The target is a YCII-related domain-containing protein from Streptomyces spiralis. Its binding site is a helical surface that mixes charged and polar side chains with prolines and leucines.

The target sequence is: MWYLVELEYIPDKFAPVRPDHRNYLVGLTREGKLGFAGRFDDDSGGVFLYGPGTEQELQTLMDNDPYILEGVVARRTVRPFVPGVAFGLLPEDHYE

The starting binder is an antibody Fv: VH: EVQLQQSGTVLARPGASVKMSCEASGYTFTYYWLHWVKQRPGQGLEWIGAIWPSVGDTSYIQKFKGKAKLTAVTSTTSVYMELSSLTNEDSAVYYCTLYVFTLHKDYWGQGTLVTVSA VL: EIVLTQSPVTLSVTPGDSVSLSCRASRDVEGSFHWFQQTSHESPRLLIKYASKSMSGIPSRFSGSGSGTDFTLSINSVETEDFGMYFCQQADDGPYTFGGGTKLEIK

In silico complex, binder last:
């Protein structure tokens, strides 16, 4: 199972948490539980592809996001997703 | 309950190596970075580095690259730090530490004292 | 690497005094900045995360403020259990770094 997640951020609250959020997401990609993550150009939110995993596992991972736990997310939408075509998006060193 | 249990005191000679352990329990070991911090007697804290246990991905501060090596064994939920080419400057307490996001809490091991003397 | 400079190095105070501890970062850390306490013979503990968010169970006399490069930990009416070491940490850019510490001691 895969889930496509969109988060809307609360302005002025997310930036201090971003390093923890980024480190968590990097760890999830290493674990094979996150296909990609990115933010909108205006920093209003982000998009995340969680999976593969069980629905219960992926729900736990989404809820453990530092942005969710620190209360900096105004809105979350979650949709079941079937991955299709992808490329390499970023150079390896972009995560830092 | 989350616990980080560290190995006991080490007495070593200059030039030797030491390997210490941090056994983790009470949380999902593979979902968090585990960090290491040095504290010399009467001095401040120094961040050494961190490890993502499942794949062994590591990050180190420049001072400790080549000095410290972090490894993990997921079957025993343990992280190890090896310090090489020991000098008197390596005499310190070494802590493993963890932040658990769902509990909004930090956890620290009790520390491992390393003493390097001729 | 981001250098954190804490001042003063030592504060000698009487219980009941109010104090401020300063930490300056060598570049903007965007509030990814934490304060730790270490009383004798114990592991450090996190007091304040993200410059101003108190950790659960931390007495209300502790508060944090600041942004960018200048951060302050305030202790209103110091109690005897507060004596010890205080460290700032930045977590904005790896590698993470700590300040040199401020010792809070009884006058």
């Amino acid at each position: 199972m895969w889930y496509l997640v969109e988060l809307e951020y609360i302005p002025d609250k997310f930036a201090p948490v971003r390093p923890d959020h980024r480190n968590y997401l990097v760890g999830l990609t290493r674990e094979g539980k996150l296909g990609f993550a990115g933010r909108f150009d205006d920093d209003s939110g982000g998009v995340f592809l969680y999976g593969p995993g069980t629905e219960q596992e992926l729900q736990t991972l989404m809820d453990n996001d530092p942005y969710i736990l620190e209360g900096v997310v105004a809105r979350r939408t979650v949709r079941p997703f079937v991955p299709g075509v992808a490329f390499g998006l970023l150079p390896e060193d972009h995560y830092e | 309950e989350v616990q980080l249990q560290q190995s006991g005191t080490v007495l070593a000679r200059p030039g030797a190596s030491v390997k210490m352990s941090c056994e983790a329990s009470g949380y999902t070991f593979t979902y968090y970075w585990l960090h290491w911090v040095k504290q010399r007697p009467g001095q401040g804290l120094e961040w050494i580095g961190a490890i993502w246990p499942s794949v062994g991905d590591t990050s180190y501060i420049q001072k400790f690259k080549g000095k410290a090596k972090l490894t993990a064994v997921t079957s025993t939920t343990s992280v190890y730090m090896e310090l090489s080419s020991l000098t008197n400057e390596d005499s310190a307490v070494y802590y493993c530490t963890l932040y658990v996001f769902t509990l909004h809490k930090d956890y620290w091991g009790q520390g491992t004292l390393v003493t390097v003397s001729a | 690497e981001i250098v954190l400079t804490q001042s003063p190095v030592t504060l000698s105070v009487t219980p009941g005094d109010s104090v401020s501890l300063s930490c300056r970062a060598s570049r903007d850390v965007e509030g990814s900045f934490h304060w730790f306490q270490q009383t004798s013979h114990e592991s450090p503990r996190l007091l304040i995360k993200y410059a101003s968010k108190s950790m659960s169970g931390i007495p209300s006399r502790f508060s944090g403020s600041g942004s960018g490069t200048d951060f302050t930990l305030s202790i209103n009416s110091v109690e005897t259990e507060d004596f010890g070491m205080y460290f700032c940490q930045q977590a904005d850019d790896g590698p993470y770094t700590f300040g040199g510490g401020t010792k809070l001691e009884i006058k």

Residues are numbered sequentially along each chain, not by an antibody scheme, and binder residues carry the prefix VH or VL. All structures and binding effects here are computed predictions; none comes from a laboratory measurement. Each step modifies the reference, meaning the best design so far, and is compared with it.

In the starting design, VH Phe101 rests against target Asp20, Pro66 and Leu69, while VL Glu30 grazes target Ala15 and Pro16. Would VH F101L/VL E30T be a step backward? Yes, predicted binding worsens, and the pair is dropped. The variant cannot be placed reliably on the target, so no contacts explain the loss, and either substitution could be responsible.

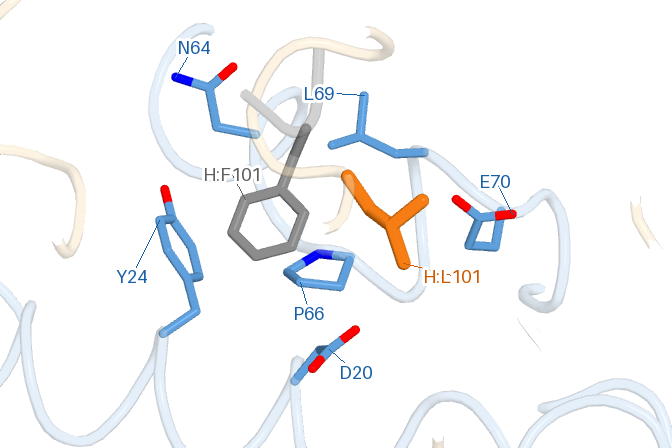
VH F101L is shown near target Asp20, Pro66 and Leu69, with the old side chain gray, the new one orange and target residues blue. Throughout, dashed lines are the polar contacts of just the one model drawn; the discussion ignores those that don't recur across predictions.

VL Ser32 hydrogen-bonds to the backbone of target Pro16 and lies against Pro19. Is binding enhanced by VL S32K? No, it is predicted to be greatly diminished, and serine stays. No dependable bound arrangement emerges, but a long, charged lysine plausibly lacks room beside these prolines.

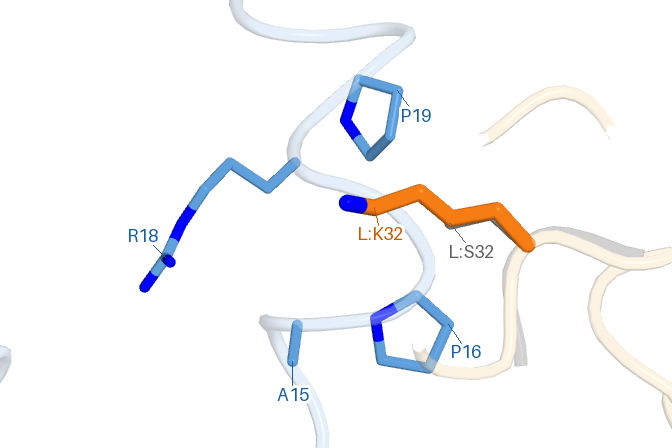
VL S32K is laid onto the earlier design's pose, beside target Ala15, Pro16, Arg18 and Pro19.

VH Asp57 forms a salt bridge with target Arg30, and VL Ala91 just brushes target Pro19. Is the VH D57L/VL A91N variant a tighter or a looser binder? Tighter, by prediction, and it becomes the reference. VH Leu57 leans on Arg30, whose long side chain offers some nonpolar surface, and VL Asn91 hydrogen-bonds to target Asp20. The new bond may outweigh the lost salt bridge, though this step cannot divide the credit.

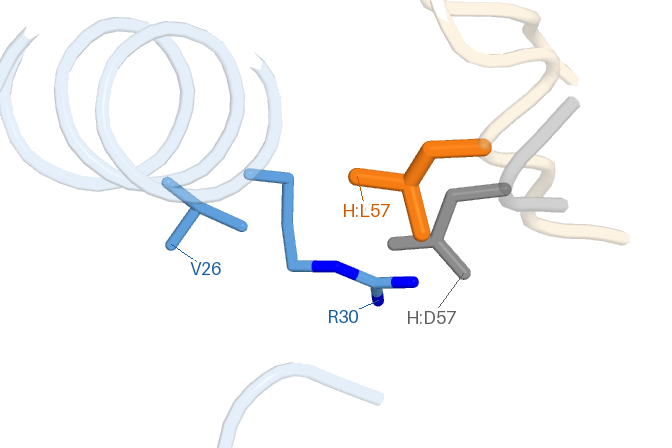
VH D57L appears with target Val26 and Arg30.

VH Trp52 covers target Tyr24, Gly27 and Leu28, hydrogen-bonding to the Gly27 backbone and to Glu31, while VH Leu57 meets Arg30. Is VH W52Y/L57D an improvement or a regression? A large predicted regression, so neither is kept. VH Tyr52 holds only Gly27, VH Asp57 restores the salt bridge, and VH Tyr32 stops packing against target Asn64. The smaller ring probably cannot span the same patch, although the aspartate may share the blame.

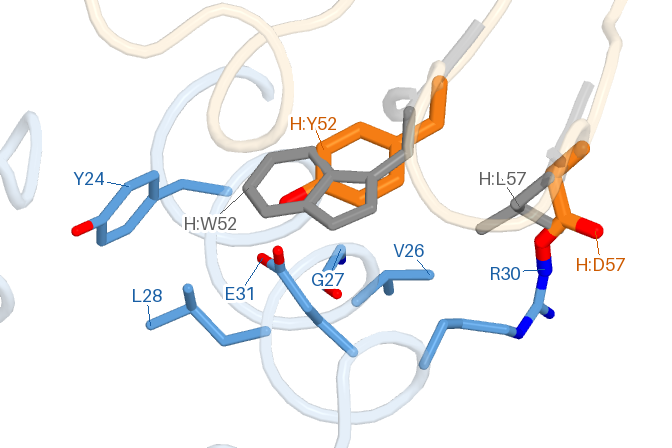
VH W52Y/L57D is shown with target Tyr24, Gly27, Leu28, Arg30 and Glu31.

VH Tyr31 hydrogen-bonds to target Glu57 and sits on Thr60 and Leu61, while VH Leu103 skims target Leu69. Can you say whether the binder attaches better after VH Y31R/L103I? No, it is expected to attach about as before, and the reference stands. The binder adopts a different pose, in which VH Arg31 contacts Leu69, bonds to its backbone and pairs with target Glu70. VH Ile103 has no lasting contact. The new interactions may simply offset the old.

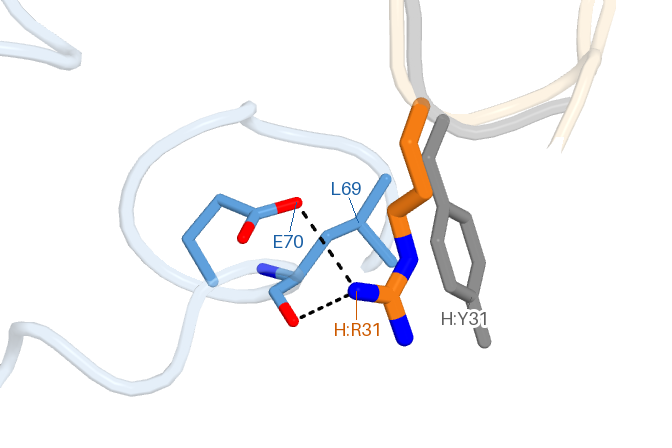
VH Y31R appears near target Leu69 and Glu70, with the old binder laid onto the new pose.

VL Ser32 still hydrogen-bonds to the backbone of target Pro16. Would VL S32A be a step backward? No, a step forward in predicted binding, and it joins the reference. VL Ala32 nestles against target Pro19, while VH Val55 loses touch with target Arg30. Given the lysine result, this spot seems to suit a small nonpolar group, which meets the proline ring without the cost of stripping water from a hydroxyl.

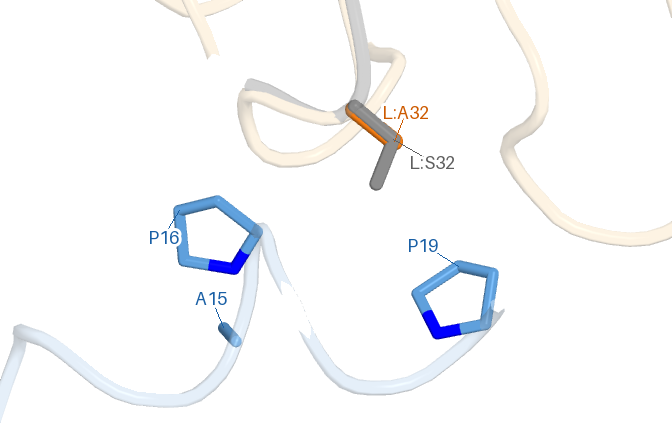
VL S32A is shown beside target Ala15, Pro16 and Pro19.

VH Tyr31 lies on target Thr60 and Leu61, and VH Tyr32 touches and hydrogen-bonds to target Asn64. Does VH Y31W/Y32F enhance binding? No, computed binding is diminished, and both tyrosines stay. VH Trp31 extends its packing to target Glu57, but VH Phe32 hardly reaches Asn64. VH Trp52 and Ser54 also lose packing with target Tyr24 and Glu31, respectively. The bulkier ring or the missing hydroxyl may unsettle the neighboring loop.

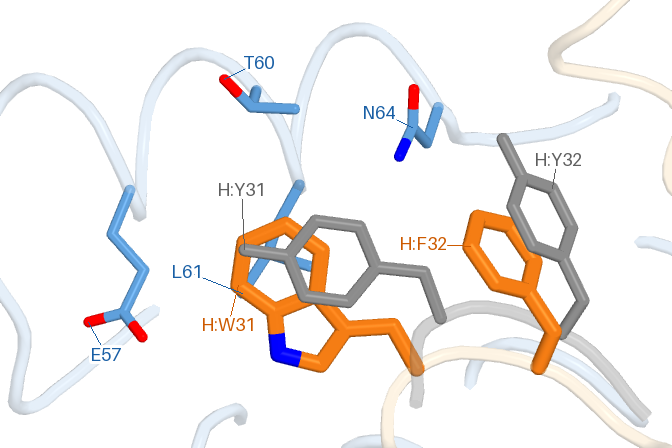
VH Y31W/Y32F appears with target Glu57, Thr60, Leu61 and Asn64.

In the current reference, VH Phe101 rests on target Asp20. Does VH F101M make a tighter or a looser binder? Looser, in the model, so it is set aside. Methionine also rests on Asp20, while elsewhere VH Val55 regains target Arg30 and VH Ser54 loses packing with Glu31. These small shifts do not clearly explain the decline.

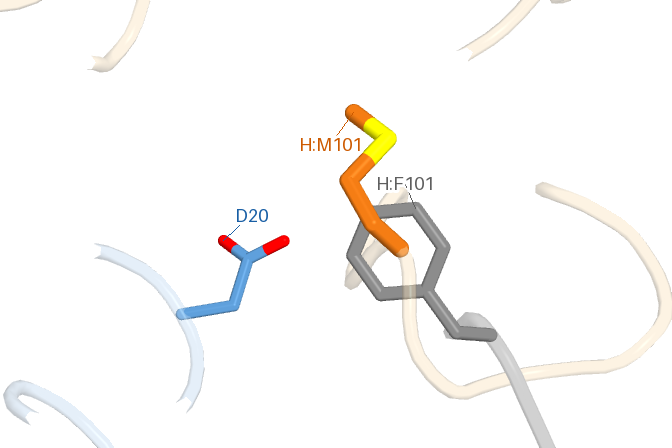
VH F101M is shown by target Asp20, with the old binder laid onto the new pose.

VH Ser54 touches and hydrogen-bonds to target Glu31, and VH Phe101 meets Asp20. Is VH S54V/F101L an improvement or a regression? A predicted regression, leaving the reference unchanged. VH Val54 still touches Glu31 but has no hydroxyl to bond with it, VH Leu101 only grazes target Asp20 and Glu70, and VH Tyr32 loses packing with Asn64. Either substitution could matter, though leucine at VH 101 has now featured in two setbacks.

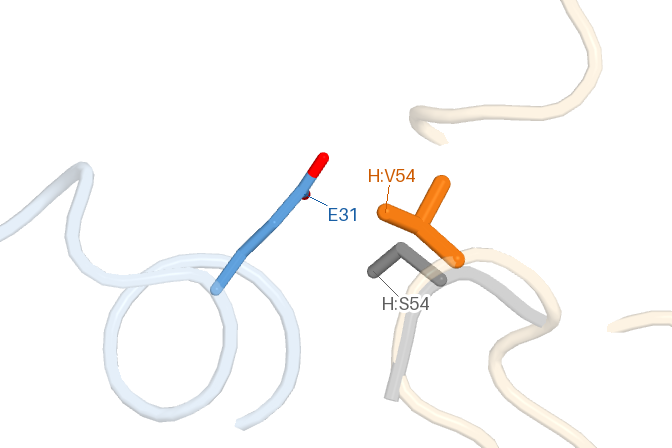
VH S54V appears beside target Glu31.

VH Thr102 sits against target Leu69. Does the binder attach better after VH T102M? No, it is predicted to attach less well, and threonine stays. Methionine finds no stable partner on the target, and VH Ser54 again loses packing with Glu31. A long, uncharged side chain seems to give up the Leu69 contact while offering little in return.

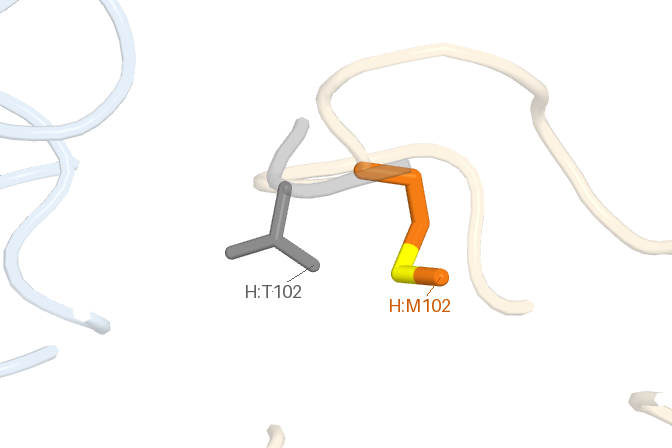
VH T102M is shown with the old binder laid onto the new pose and no target residue close enough to draw.

VH Ser54 bonds to target Glu31, while VL Tyr50 lies across target Pro16, Val17 and Glu70 and hydrogen-bonds to Asp20. Would VH S54G/VL Y50F be a step backward? Yes, modelled binding worsens sharply, and the pair is discarded. The variant's position is too uncertain to assign contacts. Each substitution removes a hydroxyl that serves an acidic target residue, a plausible cause, but their shares are unknown.

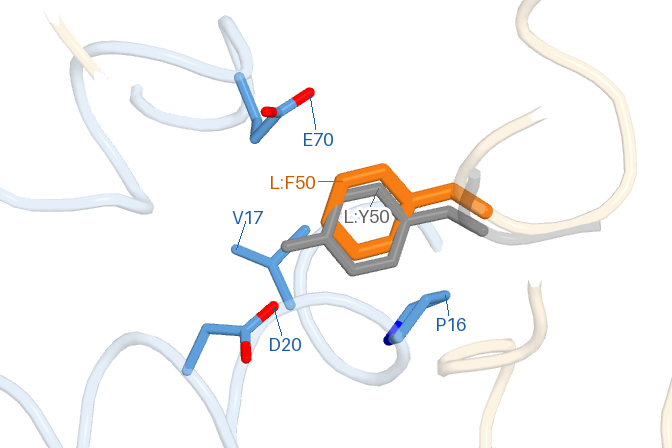
VL Y50F is laid onto the earlier design's pose, near target Pro16, Val17, Asp20 and Glu70.

VH Phe101 contacts target Asp20, and VL Asp92 lightly brushes target Pro19. Is binding enhanced by VH F101A/VL D92A? No, the prediction is essentially unaltered, and the reference holds. VH Ala101 skims Asp20 and Glu70, and VL Ala92 remains at the fringe of Pro19. The phenyl ring may be dispensable, unless the VL substitution masks its loss.

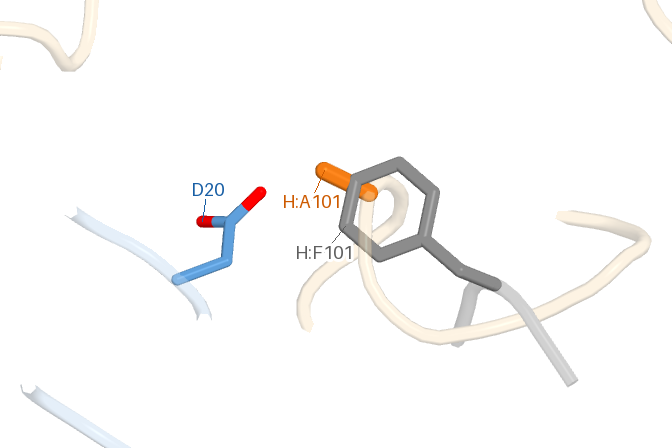
VH F101A appears by target Asp20, with the old binder laid onto the new pose.

VH Leu57 leans on target Arg30. Is the VH L57N variant a tighter or a looser binder? Neither; predicted affinity matches the reference, which keeps leucine. Asparagine also lies against Arg30, suggesting that this contact does not require a hydrophobic residue. Elsewhere, VH Tyr31 takes over target Asn64 from VH Tyr32, among other shifts that appear to balance out.

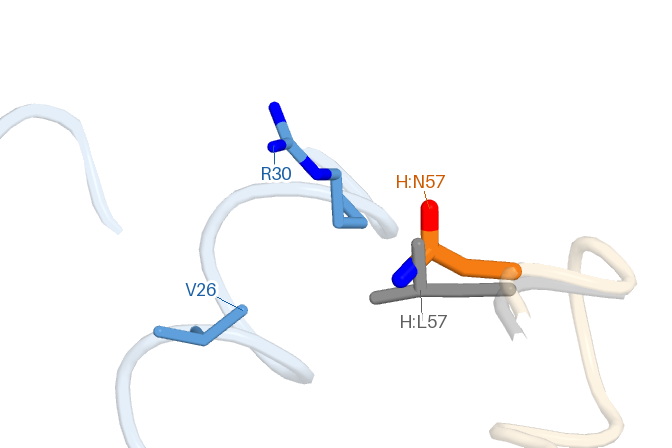
VH L57N is shown with target Val26 and Arg30.

VH Trp33 presses on target Asn23 and hydrogen-bonds to its backbone, while VH Trp52 engages target Tyr24, Gly27, Leu28 and Glu31. Is VH W33Q/W52A an improvement or a regression? A severe regression in computed binding, so both tryptophans remain. VH Gln33 scarcely reaches Asn23, VH Ala52 makes no persistent contact, and VH Tyr31 and Tyr32 let go of target Thr60 and Asn64, respectively. The broad indole rings probably anchor the binder on this helix, although neither is tested alone.

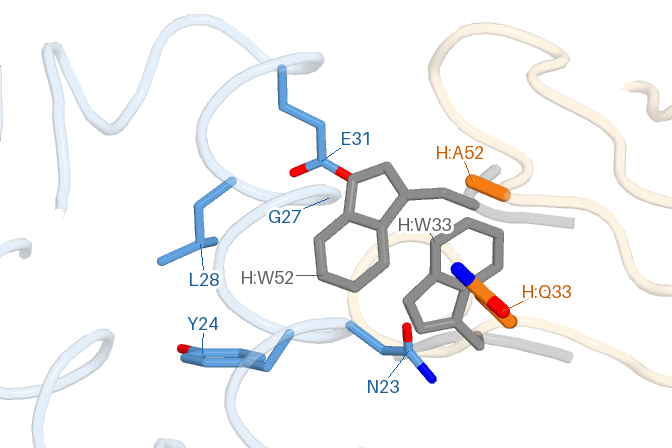
VH W33Q/W52A appears with target Asn23, Tyr24, Gly27, Leu28 and Glu31.

VH Phe101 still rests on target Asp20. Can you say whether the binder attaches better after VH F101P? No, it is modelled to attach about as before, and phenylalanine stays. Proline settles against target Leu69 and VL Lys49 gains a salt bridge to Asp20, while VH Trp52 loses its bond to the target Gly27 backbone. Such trades may cancel. Compact residues seem better tolerated here than leucine or methionine.

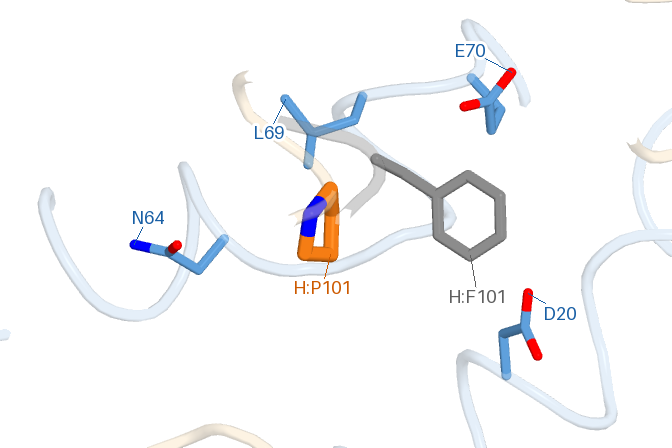
VH F101P is shown among target Asp20, Asn64, Leu69 and Glu70.

VH Tyr31 lies on target Thr60 and Leu61, whereas VL Ser52 has no regular target contact. Would VH Y31H/VL S52T be a step backward? No, predicted binding more or less stands still, and neither is adopted. VH His31 keeps the Leu61 contact, and VL Thr52 stays out of the interface. A smaller ring apparently suffices at VH 31.

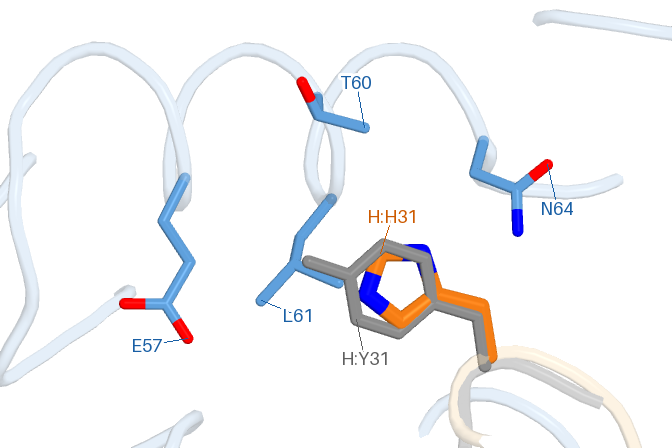
VH Y31H appears with target Glu57, Thr60, Leu61 and Asn64.

VH Thr102 remains against target Leu69. Is binding enhanced by VH T102K? Yes, it is predicted to be greatly enhanced, and the variant becomes the reference. Yet lysine only brushes target Asn64 and Leu69. VH Tyr31 replaces VH Tyr32 on Asn64, VH Val55 and Phe101 gain target Arg30 and Pro66, respectively, and VL Lys49 loses its salt bridge to Glu70. The same shifts accompany VH L57N without benefit, so they do not explain the gain. Since the similarly long methionine fares poorly, attraction between the positive charge and this acidic target is a reasonable guess.

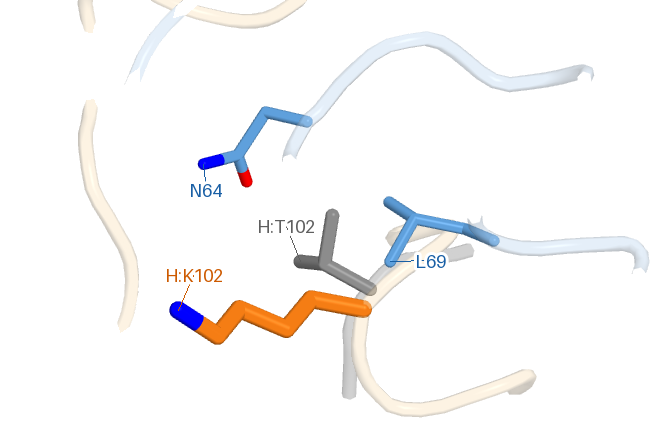
VH T102K is shown near target Asn64 and Leu69.

The best design overall carries VH D57L/T102K and VL S32A/A91N. It is predicted to bind far better than the starting antibody, with a confidently modelled interface.

Its sequence is: VH: EVQLQQSGTVLARPGASVKMSCEASGYTFTYYWLHWVKQRPGQGLEWIGAIWPSVGLTSYIQKFKGKAKLTAVTSTTSVYMELSSLTNEDSAVYYCTLYVFKLHKDYWGQGTLVTVSA VL: EIVLTQSPVTLSVTPGDSVSLSCRASRDVEGAFHWFQQTSHESPRLLIKYASKSMSGIPSRFSGSGSGTDFTLSINSVETEDFGMYFCQQNDDGPYTFGGGTKLEIK

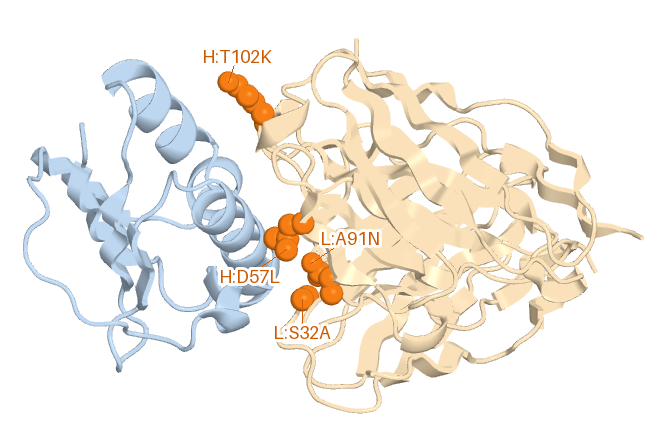
The whole final complex is shown with the target pale blue, the binder pale orange and the side chains that differ from the start as orange spheres.

For this target, the predictions favor broad aromatic rings along the helix from target Asn23 to Glu31, supplied by VH Trp33 and Trp52, surrounded by hydrogen-bonding side chains. VH Ser54 serves target Glu31, VL Tyr50 and Asn91 serve Asp20, and VL Tyr96 serves Asn23. Positive charge also appears welcome: in the final model, VL Lys49 and Lys53 pair with target Asp20 and Glu70, respectively. The clearest individual preferences are lysine at VH 102 and a small, nonpolar alanine at VL 32, facing target Pro19.

There is more latitude at VH 57, where neutral leucine or asparagine lies against target Arg30, and at VH 31, where tyrosine or histidine meets Leu61. VH 101 accepts phenylalanine, proline and perhaps alanine. The predictions argue against lysine at VL 32, methionine at VH 101 or 102, and probably leucine at VH 101. On the evidence of paired substitutions, they also disfavor shrinking the interface tryptophans or removing the hydroxyls that bond to the target's acidic residues.